# A helical minibinder against a RimI-like acetylase

The target is a ribosomal protein S18 acetylase RimI-like enzyme from Actinomycetes: MTVEIRPAVPAEYDAVGELTVEAYSHDGFVRGEYAMTLRAAADRAAKAELWVAADASGLLGTVTYCPVGSVYREIGRDDEGEFRMLGVAGRARGLGIGTALTEHCISRTRELGQRRIVMSSAVYMTTAHRIYERLGFVRLPERDWSPIPGVDLYAFALDL

The starting binder has 64 residues: SLAEAVFAMYADLAEHNPDLYHELHAKLREGYRASPEAWEEAIEEVLREYEADLEERRRRGEIR

Computed backbone of the complex, before any changes:
Amino acid sequence: MTVEIRPAVPAEYDAVGELTVEAYSHDGFVRGEYAMTLRAAADRAAKAELWVAADASGLLGTVTYCPVGSVYREIGRDDEGEFRMLGVAGRARGLGIGTALTEHCISRTRELGQRRIVMSSAVYMTTAHRIYERLGFVRLPERDWSPIPGVDLYAFALDL
Amino acid sequence: SLAEAVFAMYADLAEHNPDLYHELHAKLREGYRASPEAWEEAIEEVLREYEADLEERRRRGEIR
Repeated sequence: MTVEIRPAVPAEYDAVGELTVEAYSHDGFVRGEYAMTLRAAADRAAKAELWVAADASGLLGTVTYCPVGSVYREIGRDDEGEFRMLGVAGRARGLGIGTALTEHCISRTRELGQRRIVMSSAVYMTTAHRIYERLGFVRLPERDWSPIPGVDLYAFALDL
Repeated sequence: SLAEAVFAMYADLAEHNPDLYHELHAKLREGYRASPEAWEEAIEEVLREYEADLEERRRRGEIR
């Protein structure tokens, strides 16, 4: 097996934070101040589930799975899974890493006995939107929202 | 602007007080979901709470 999806370990948190900032910068969704939020991988690992995709060369991508009760949940209801902050390293783009991490989040939601997974994503993240559409996610417009004036997030859902 | 102030608040709290970050973020999210008026009120409230945190940190000598 050449790619493993697993929890990040503490020694990786800084690299995960930098990977996340880089991934969002490439997609055009990074305001300087928001970079500090993206970089806070240790906080996500403590208060949610911080997952990585890795191989012998290092980290390829990351996603934060937000279980019920996590302060990281944004739009998910108690009977729904939620994930945030999906990022793929530049050198790993085109290798299916984003799809694999999203499929992992879907599997986590099934393992927890929930029948729907949700997420919210900035309108500018067109590469991520293609992954979601290919996997069958659909828009959930009634849960669109703005965390900050001028930053609009579109909600998506997949019934399992 | 208010947007810039909220951005600066998030950046500072993500580094220095993650628990307060999440508390104030939840207030903004709740306000947004309630109404445009509640969102504006929540923005003003969280910025006041953030200023109080900064004043307390200054009193303790943690910032200038």

The site includes the target's helical residues Glu33, Met36, Thr37, Asp43 and Lys47, a loop from Val71 to Ile75, and another from Glu142 to Pro149. The binder faces it with three helices. All structures and changes in binding described here are computed, and none is measured.

Each candidate is made from the best design so far and compared with it. Residues belong to the binder unless assigned to the target.

## Helix 1 and the middle of helix 2

Q: What happens with Glu15 to Ile in helix 1, plus His25 to Tyr and Tyr32 to Ser in helix 2?

A: The combination is predicted to be damaging. Ile15 still rests on target Met36, and Tyr25 keeps the hydrogen bond to target Glu74. Ser32 bonds to the backbone of target Ser146 but gives up the packing on target Trp145. Elsewhere, Tyr21 loses its hydrogen bond to target Thr37, and Arg29 its salt bridge to target Glu74. No single substitution can be blamed.

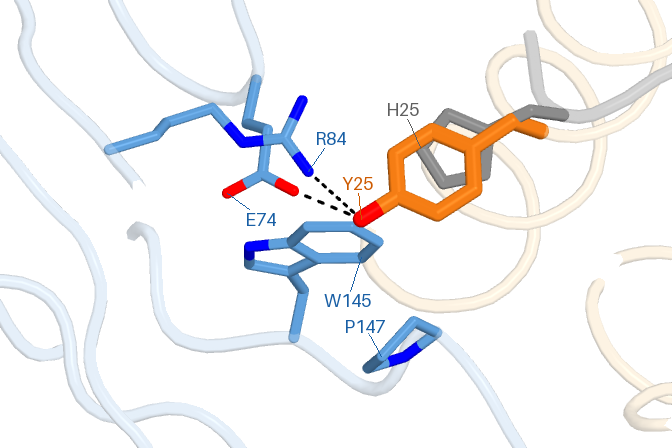
His25 to Tyr, with the old side chain gray, the new one orange, and target Glu74, Arg84, Trp145 and Pro147 blue. In every panel, a dashed line is a polar contact in that particular model; only those that persist from model to model count as bonds in the text.

Q: How does a candidate fare with Ala3 to Leu and Ala8 to Phe in helix 1, and Leu28 to Trp in helix 2?

A: It is predicted to be severely damaging, and the binder has no reliable placement. The original residues lie against target Pro149, near target Glu33 and near target Pro147, respectively. All grow larger, so crowding is plausible, though its source is unclear.

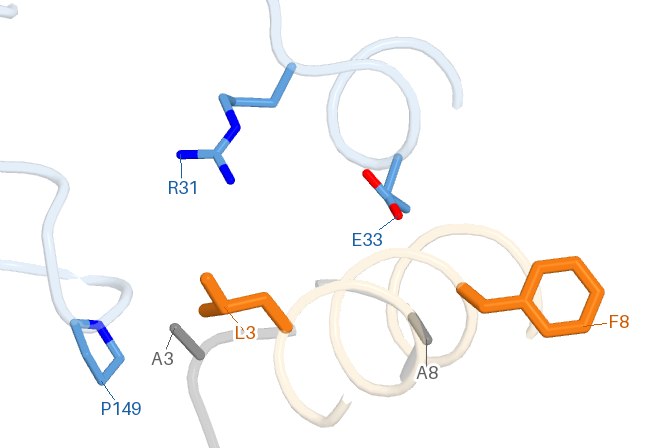
Ala3 to Leu and Ala8 to Phe, laid onto the earlier design's pose, with target Arg31, Glu33 and Pro149.

Q: What does Ala11 to Ile do in helix 1?

A: This substitution is predicted to be damaging. Both side chains touch target Glu33 and Met36, so the contacts do not explain the result. A branched residue may fit less comfortably than alanine.

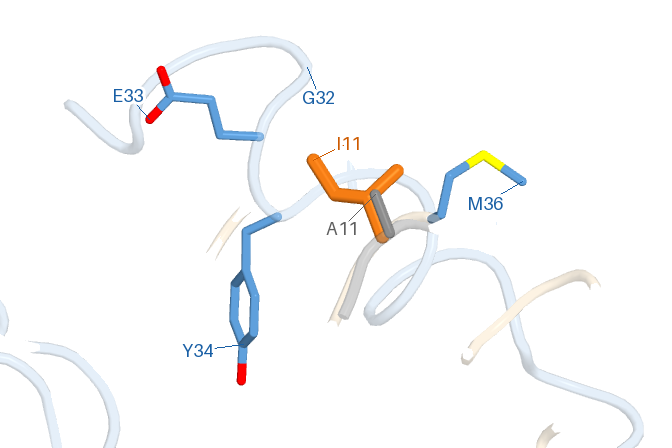
Ala11 to Ile, with target Gly32, Glu33, Tyr34 and Met36.

Q: What about His25 to Phe alone?

A: The prediction is that it is damaging. Phenylalanine keeps the packing on target Glu74 and Trp145 and reaches target Pro147, but cannot hydrogen-bond to the glutamate. As in the Tyr25 candidate, the Tyr21 hydrogen bond and Arg29 salt bridge disappear, suggesting that a six-membered ring here disturbs nearby polar contacts.

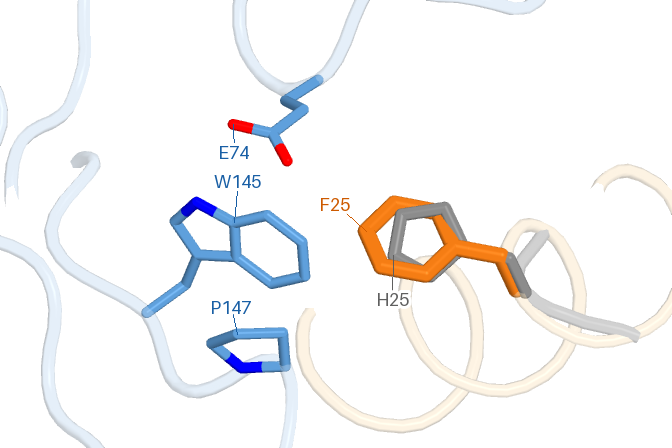
His25 to Phe, with target Glu74, Trp145 and Pro147.

Q: How does Ala3 to Asn compare, at the start of helix 1?

A: It is predicted to be tolerated. Packing on target Pro149 gives way to a hydrogen bond with that residue's backbone, apparently an even trade. Without a gain, the starting design stays.

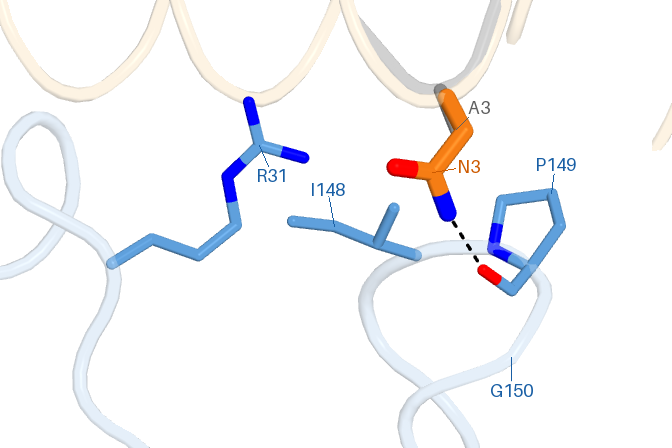
Ala3 to Asn, with target Arg31, Ile148, Pro149 and Gly150.

## Contacts across the three helices

Q: What follows from Ile43 to Ser in helix 3?

A: A severely damaging effect is predicted, with no dependable binding arrangement. Isoleucine offers target Pro149 a nonpolar surface that small, polar serine cannot match. It may also help hold the binder's helices together.

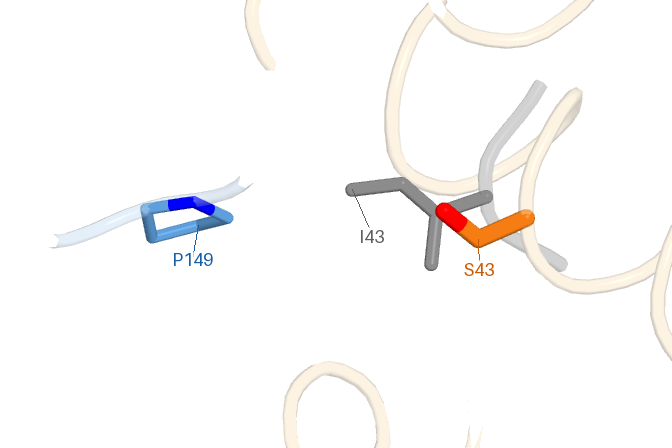
Ile43 to Ser, with target Pro149.

Q: What if the candidate combines Phe7 to Ile, Leu28 to Ile and Tyr32 to Ile?

A: Together these are predicted to be highly damaging, leaving the binder's position uncertain. Originally, Phe7 touches target Arg31, Glu33, Ile148 and Val151, Leu28 grazes target Pro147, and Tyr32 covers target Trp145 and Ser146. Isoleucine cannot reproduce a flat aromatic face, but the substitutions' effects cannot be separated here.

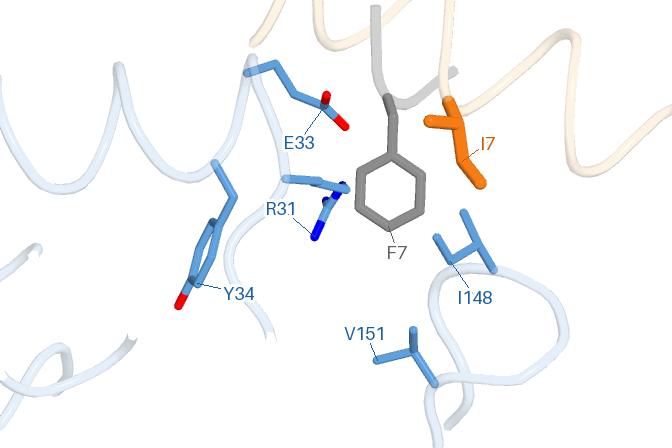
Phe7 to Ile, with target Arg31, Glu33, Tyr34, Ile148 and Val151.

Q: What is the effect of Asp19 to Tyr, early in helix 2?

A: It is predicted to be strongly damaging, and no credible pose emerges. Aspartate forms a salt bridge with target Lys47, which neutral tyrosine cannot replace. Lost charge, added bulk or both may be responsible.

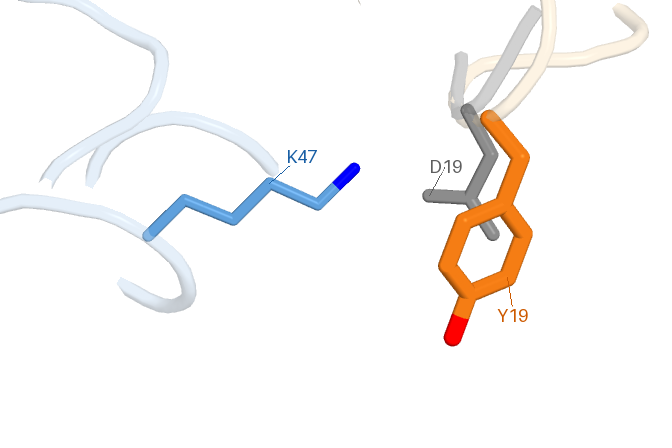
Asp19 to Tyr, laid onto the earlier design's pose, with target Lys47.

Q: How does Phe7 to Ser fare in helix 1?

A: The substitution is predicted to be tolerated, without displacing the starting design. Serine keeps only the contact with target Glu33, dropping target Arg31, Ile148 and Val151. The ring thus seems dispensable despite its broad footprint, which points toward other causes in the triple-isoleucine candidate.

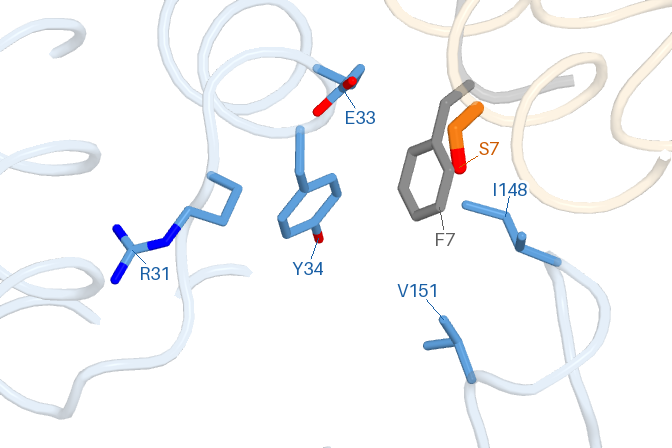
Phe7 to Ser, with target Arg31, Glu33, Tyr34, Ile148 and Val151.

Q: What does Tyr32 to Lys do, late in helix 2?

A: It is predicted to be very damaging, and the complex cannot be modelled with confidence. A flexible, charged chain probably substitutes poorly for the ring lying on target Trp145 and Ser146.

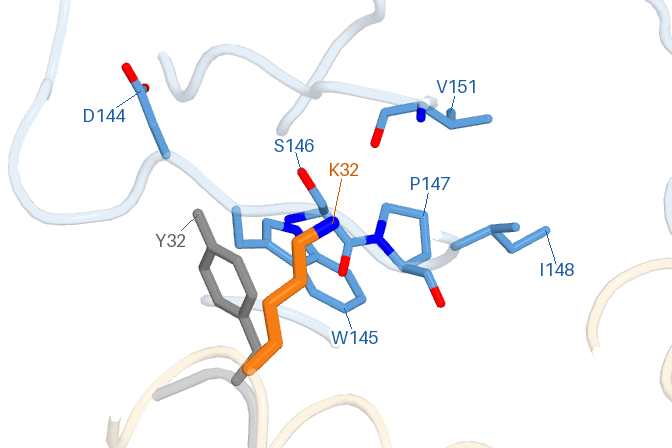
Tyr32 to Lys, laid onto the earlier design's pose, with target residues Asp144 to Ile148 and Val151.

Q: What happens with Ala3 to Arg?

A: This candidate's substitution is predicted to be tolerated and is not kept. Where alanine rests on target Pro149, arginine only brushes target Arg31, Ile148, Pro149 and Gly150. Together with the asparagine result, this suggests a permissive edge position.

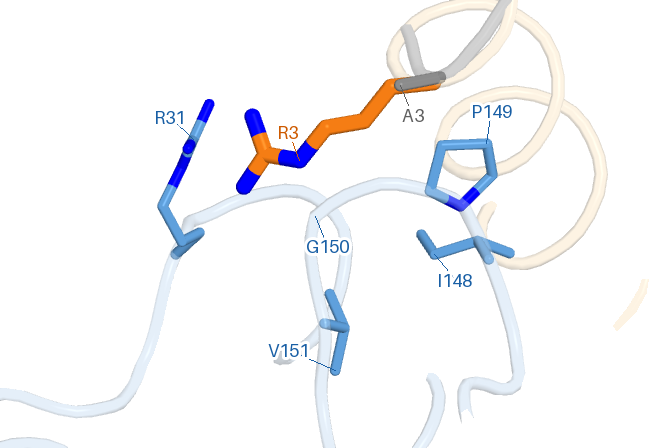
Ala3 to Arg, with target Arg31 and Ile148 to Val151.

## The far end of helix 2

Q: What comes of Arg29 to Phe?

A: The change is predicted to be severely damaging. Phenylalanine still packs on target Glu74 and Trp145 and adds target Ile75, but the salt bridge to the glutamate is gone. Arg33 also loses its bond to that glutamate's backbone and sits near the like-charged target Arg77. Extra nonpolar contact apparently cannot offset the disrupted polar network.

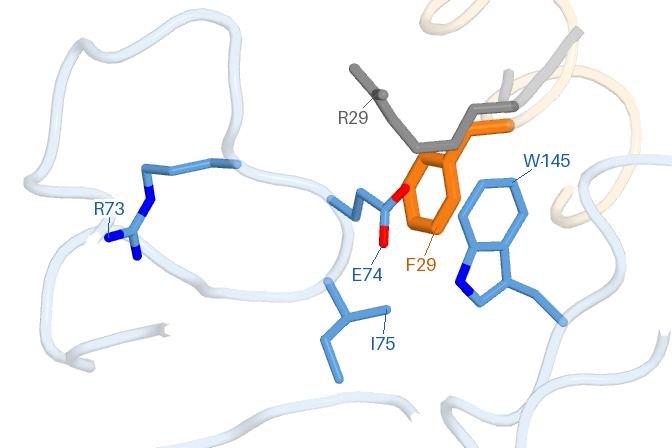
Arg29 to Phe, with target Arg73, Glu74, Ile75 and Trp145.

Q: And Tyr32 to Asp?

A: It is predicted to be heavily damaging, with no trustworthy pose. Aspartate removes the ring from target Trp145 and Ser146 and may put a negative charge near target Asp144. Since both charges fare badly, and the serine and isoleucine candidates also lose ground, loss of the ring is the likelier shared cause.

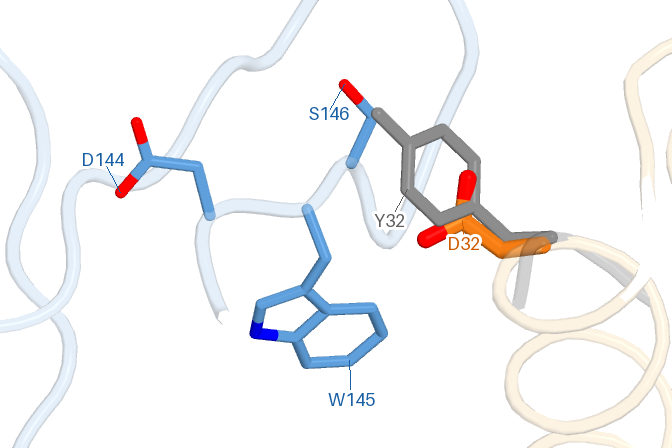
Tyr32 to Asp, laid onto the earlier design's pose, with target Asp144, Trp145 and Ser146.

Q: How does Arg33 to Trp turn out?

A: It is predicted to be advantageous, and this candidate becomes the best design so far. Arginine's hydrogen bond to the backbone of target Glu74 is exchanged for packing on target Arg143 and Trp145. The broad indole ring seems to suit this surface better. Meanwhile, Pro18 meets target Asp43, and His25 slips off target Trp145.

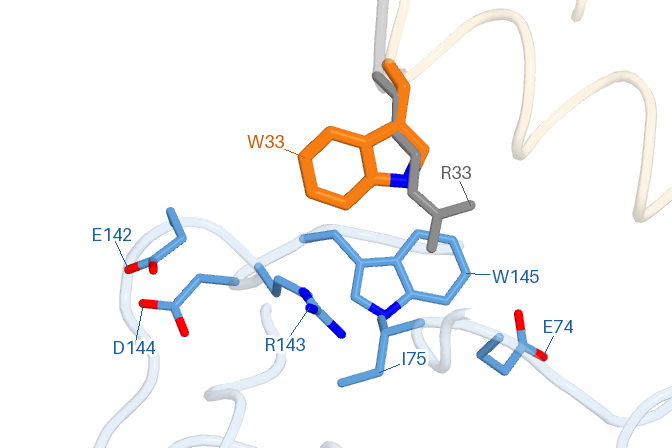
Arg33 to Trp, with target Glu74, Ile75 and Glu142 to Trp145.

## The target's proline loop and its surroundings

Q: With Trp33 in place, what do Leu2 to Arg, Leu28 to Ile and Trp39 to Tyr do, in helices 1, 2 and 3 respectively?

A: The set is predicted to be advantageous, and all three are carried forward. Position 2 has no persistent target contact either way. Ile28 settles on target Pro147, which leucine only grazes. Tyr39 trades tryptophan's packing on target Ser146, Ile148 and Pro149 for a hydrogen bond to the serine's backbone.

Tyr10 also gains packing and a backbone hydrogen bond at target Pro147, and His25 returns to target Trp145, although the Arg29 salt bridge lapses. A closer fit to the loop may explain the gain, but no one substitution can take the credit.

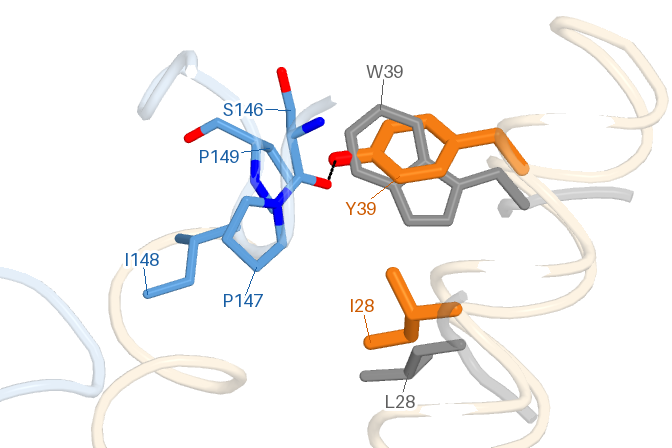
Trp39 to Tyr and Leu28 to Ile, with target Ser146, Pro147, Ile148 and Pro149.

Q: What is the result of Ala14 to Leu in helix 1?

A: It is predicted to be damaging. Alanine sits against target Met36 and Thr37, whereas leucine shifts to target Thr37 and Ala40. Glu15 leaves target Met36, Tyr10 loses its packing on target Pro147, and Tyr21 loses its bond to target Thr37. The extra bulk probably nudges the helices out of position.

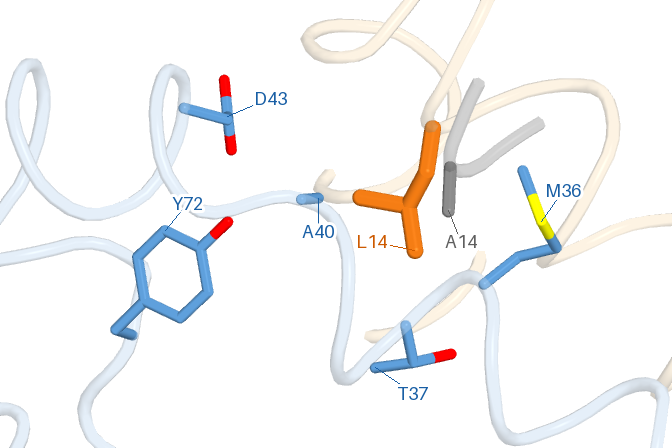
Ala14 to Leu, with target Met36, Thr37, Ala40, Asp43 and Tyr72.

Q: What does His25 to Arg do in helix 2?

A: The substitution is predicted to be advantageous and is kept. Arginine preserves the packing on target Glu74 and Trp145, replacing histidine's hydrogen bond with a salt bridge to the glutamate. The Arg29 salt bridge also returns. This charge pairing, which tyrosine and phenylalanine cannot offer, appears to outweigh the nearness of positively charged target Arg84.

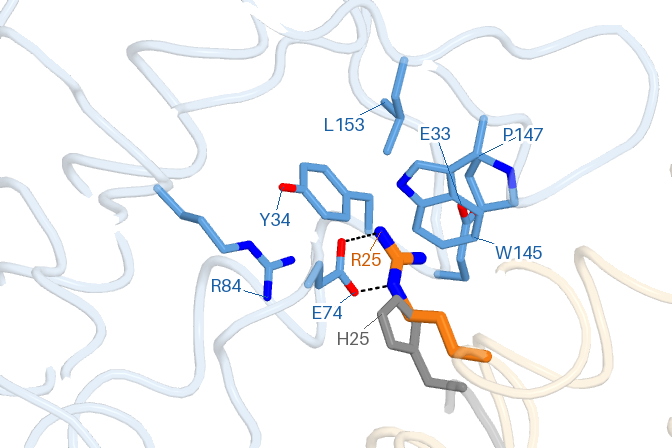
His25 to Arg, with target residues including Glu74, Arg84, Trp145 and Pro147.

## The whole interface

The overall best design carries Leu2 to Arg, His25 to Arg, Leu28 to Ile, Arg33 to Trp and Trp39 to Tyr. It is predicted to bind far better than the start, with a confidently modelled interface.

Its sequence is: SRAEAVFAMYADLAEHNPDLYHELRAKIREGYWASPEAYEEAIEEVLREYEADLEERRRRGEIR

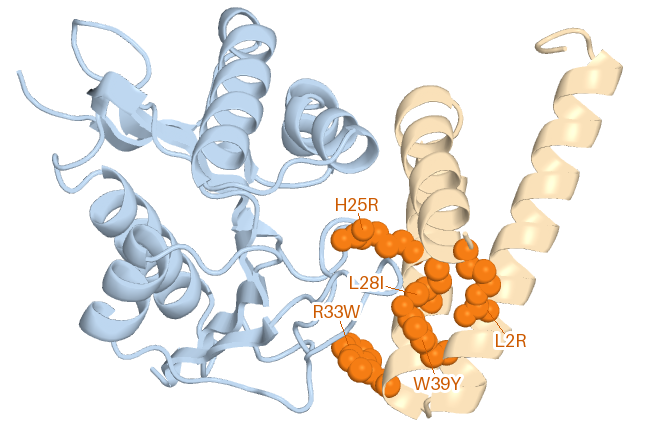
The final complex, with the target pale blue, the binder pale orange, and side chains that differ from the start as orange spheres.

The predictions favor a binder that supplies positive charge to target Glu74, through Arg25 and Arg29, and aromatic surface around target Trp145, through Tyr32 and Trp33. They also favor a nonpolar Ile43 against target Pro149. Tyr10, Ile28 and Tyr39 complete the fit to that loop with packing and backbone hydrogen bonds, though their separate contributions are untested.

Positions 11 and 14, facing the target helix that bears Met36, do best as alanine among the residues tried. Asp19 is worth retaining, although its salt bridge is not among the final design's contacts. Position 3 accepts asparagine or arginine, and position 7 accepts serine. The predictions argue against phenylalanine at 25 or 29, a charge at 32, tyrosine at 19, serine at 43, and added bulk at 11 or 14.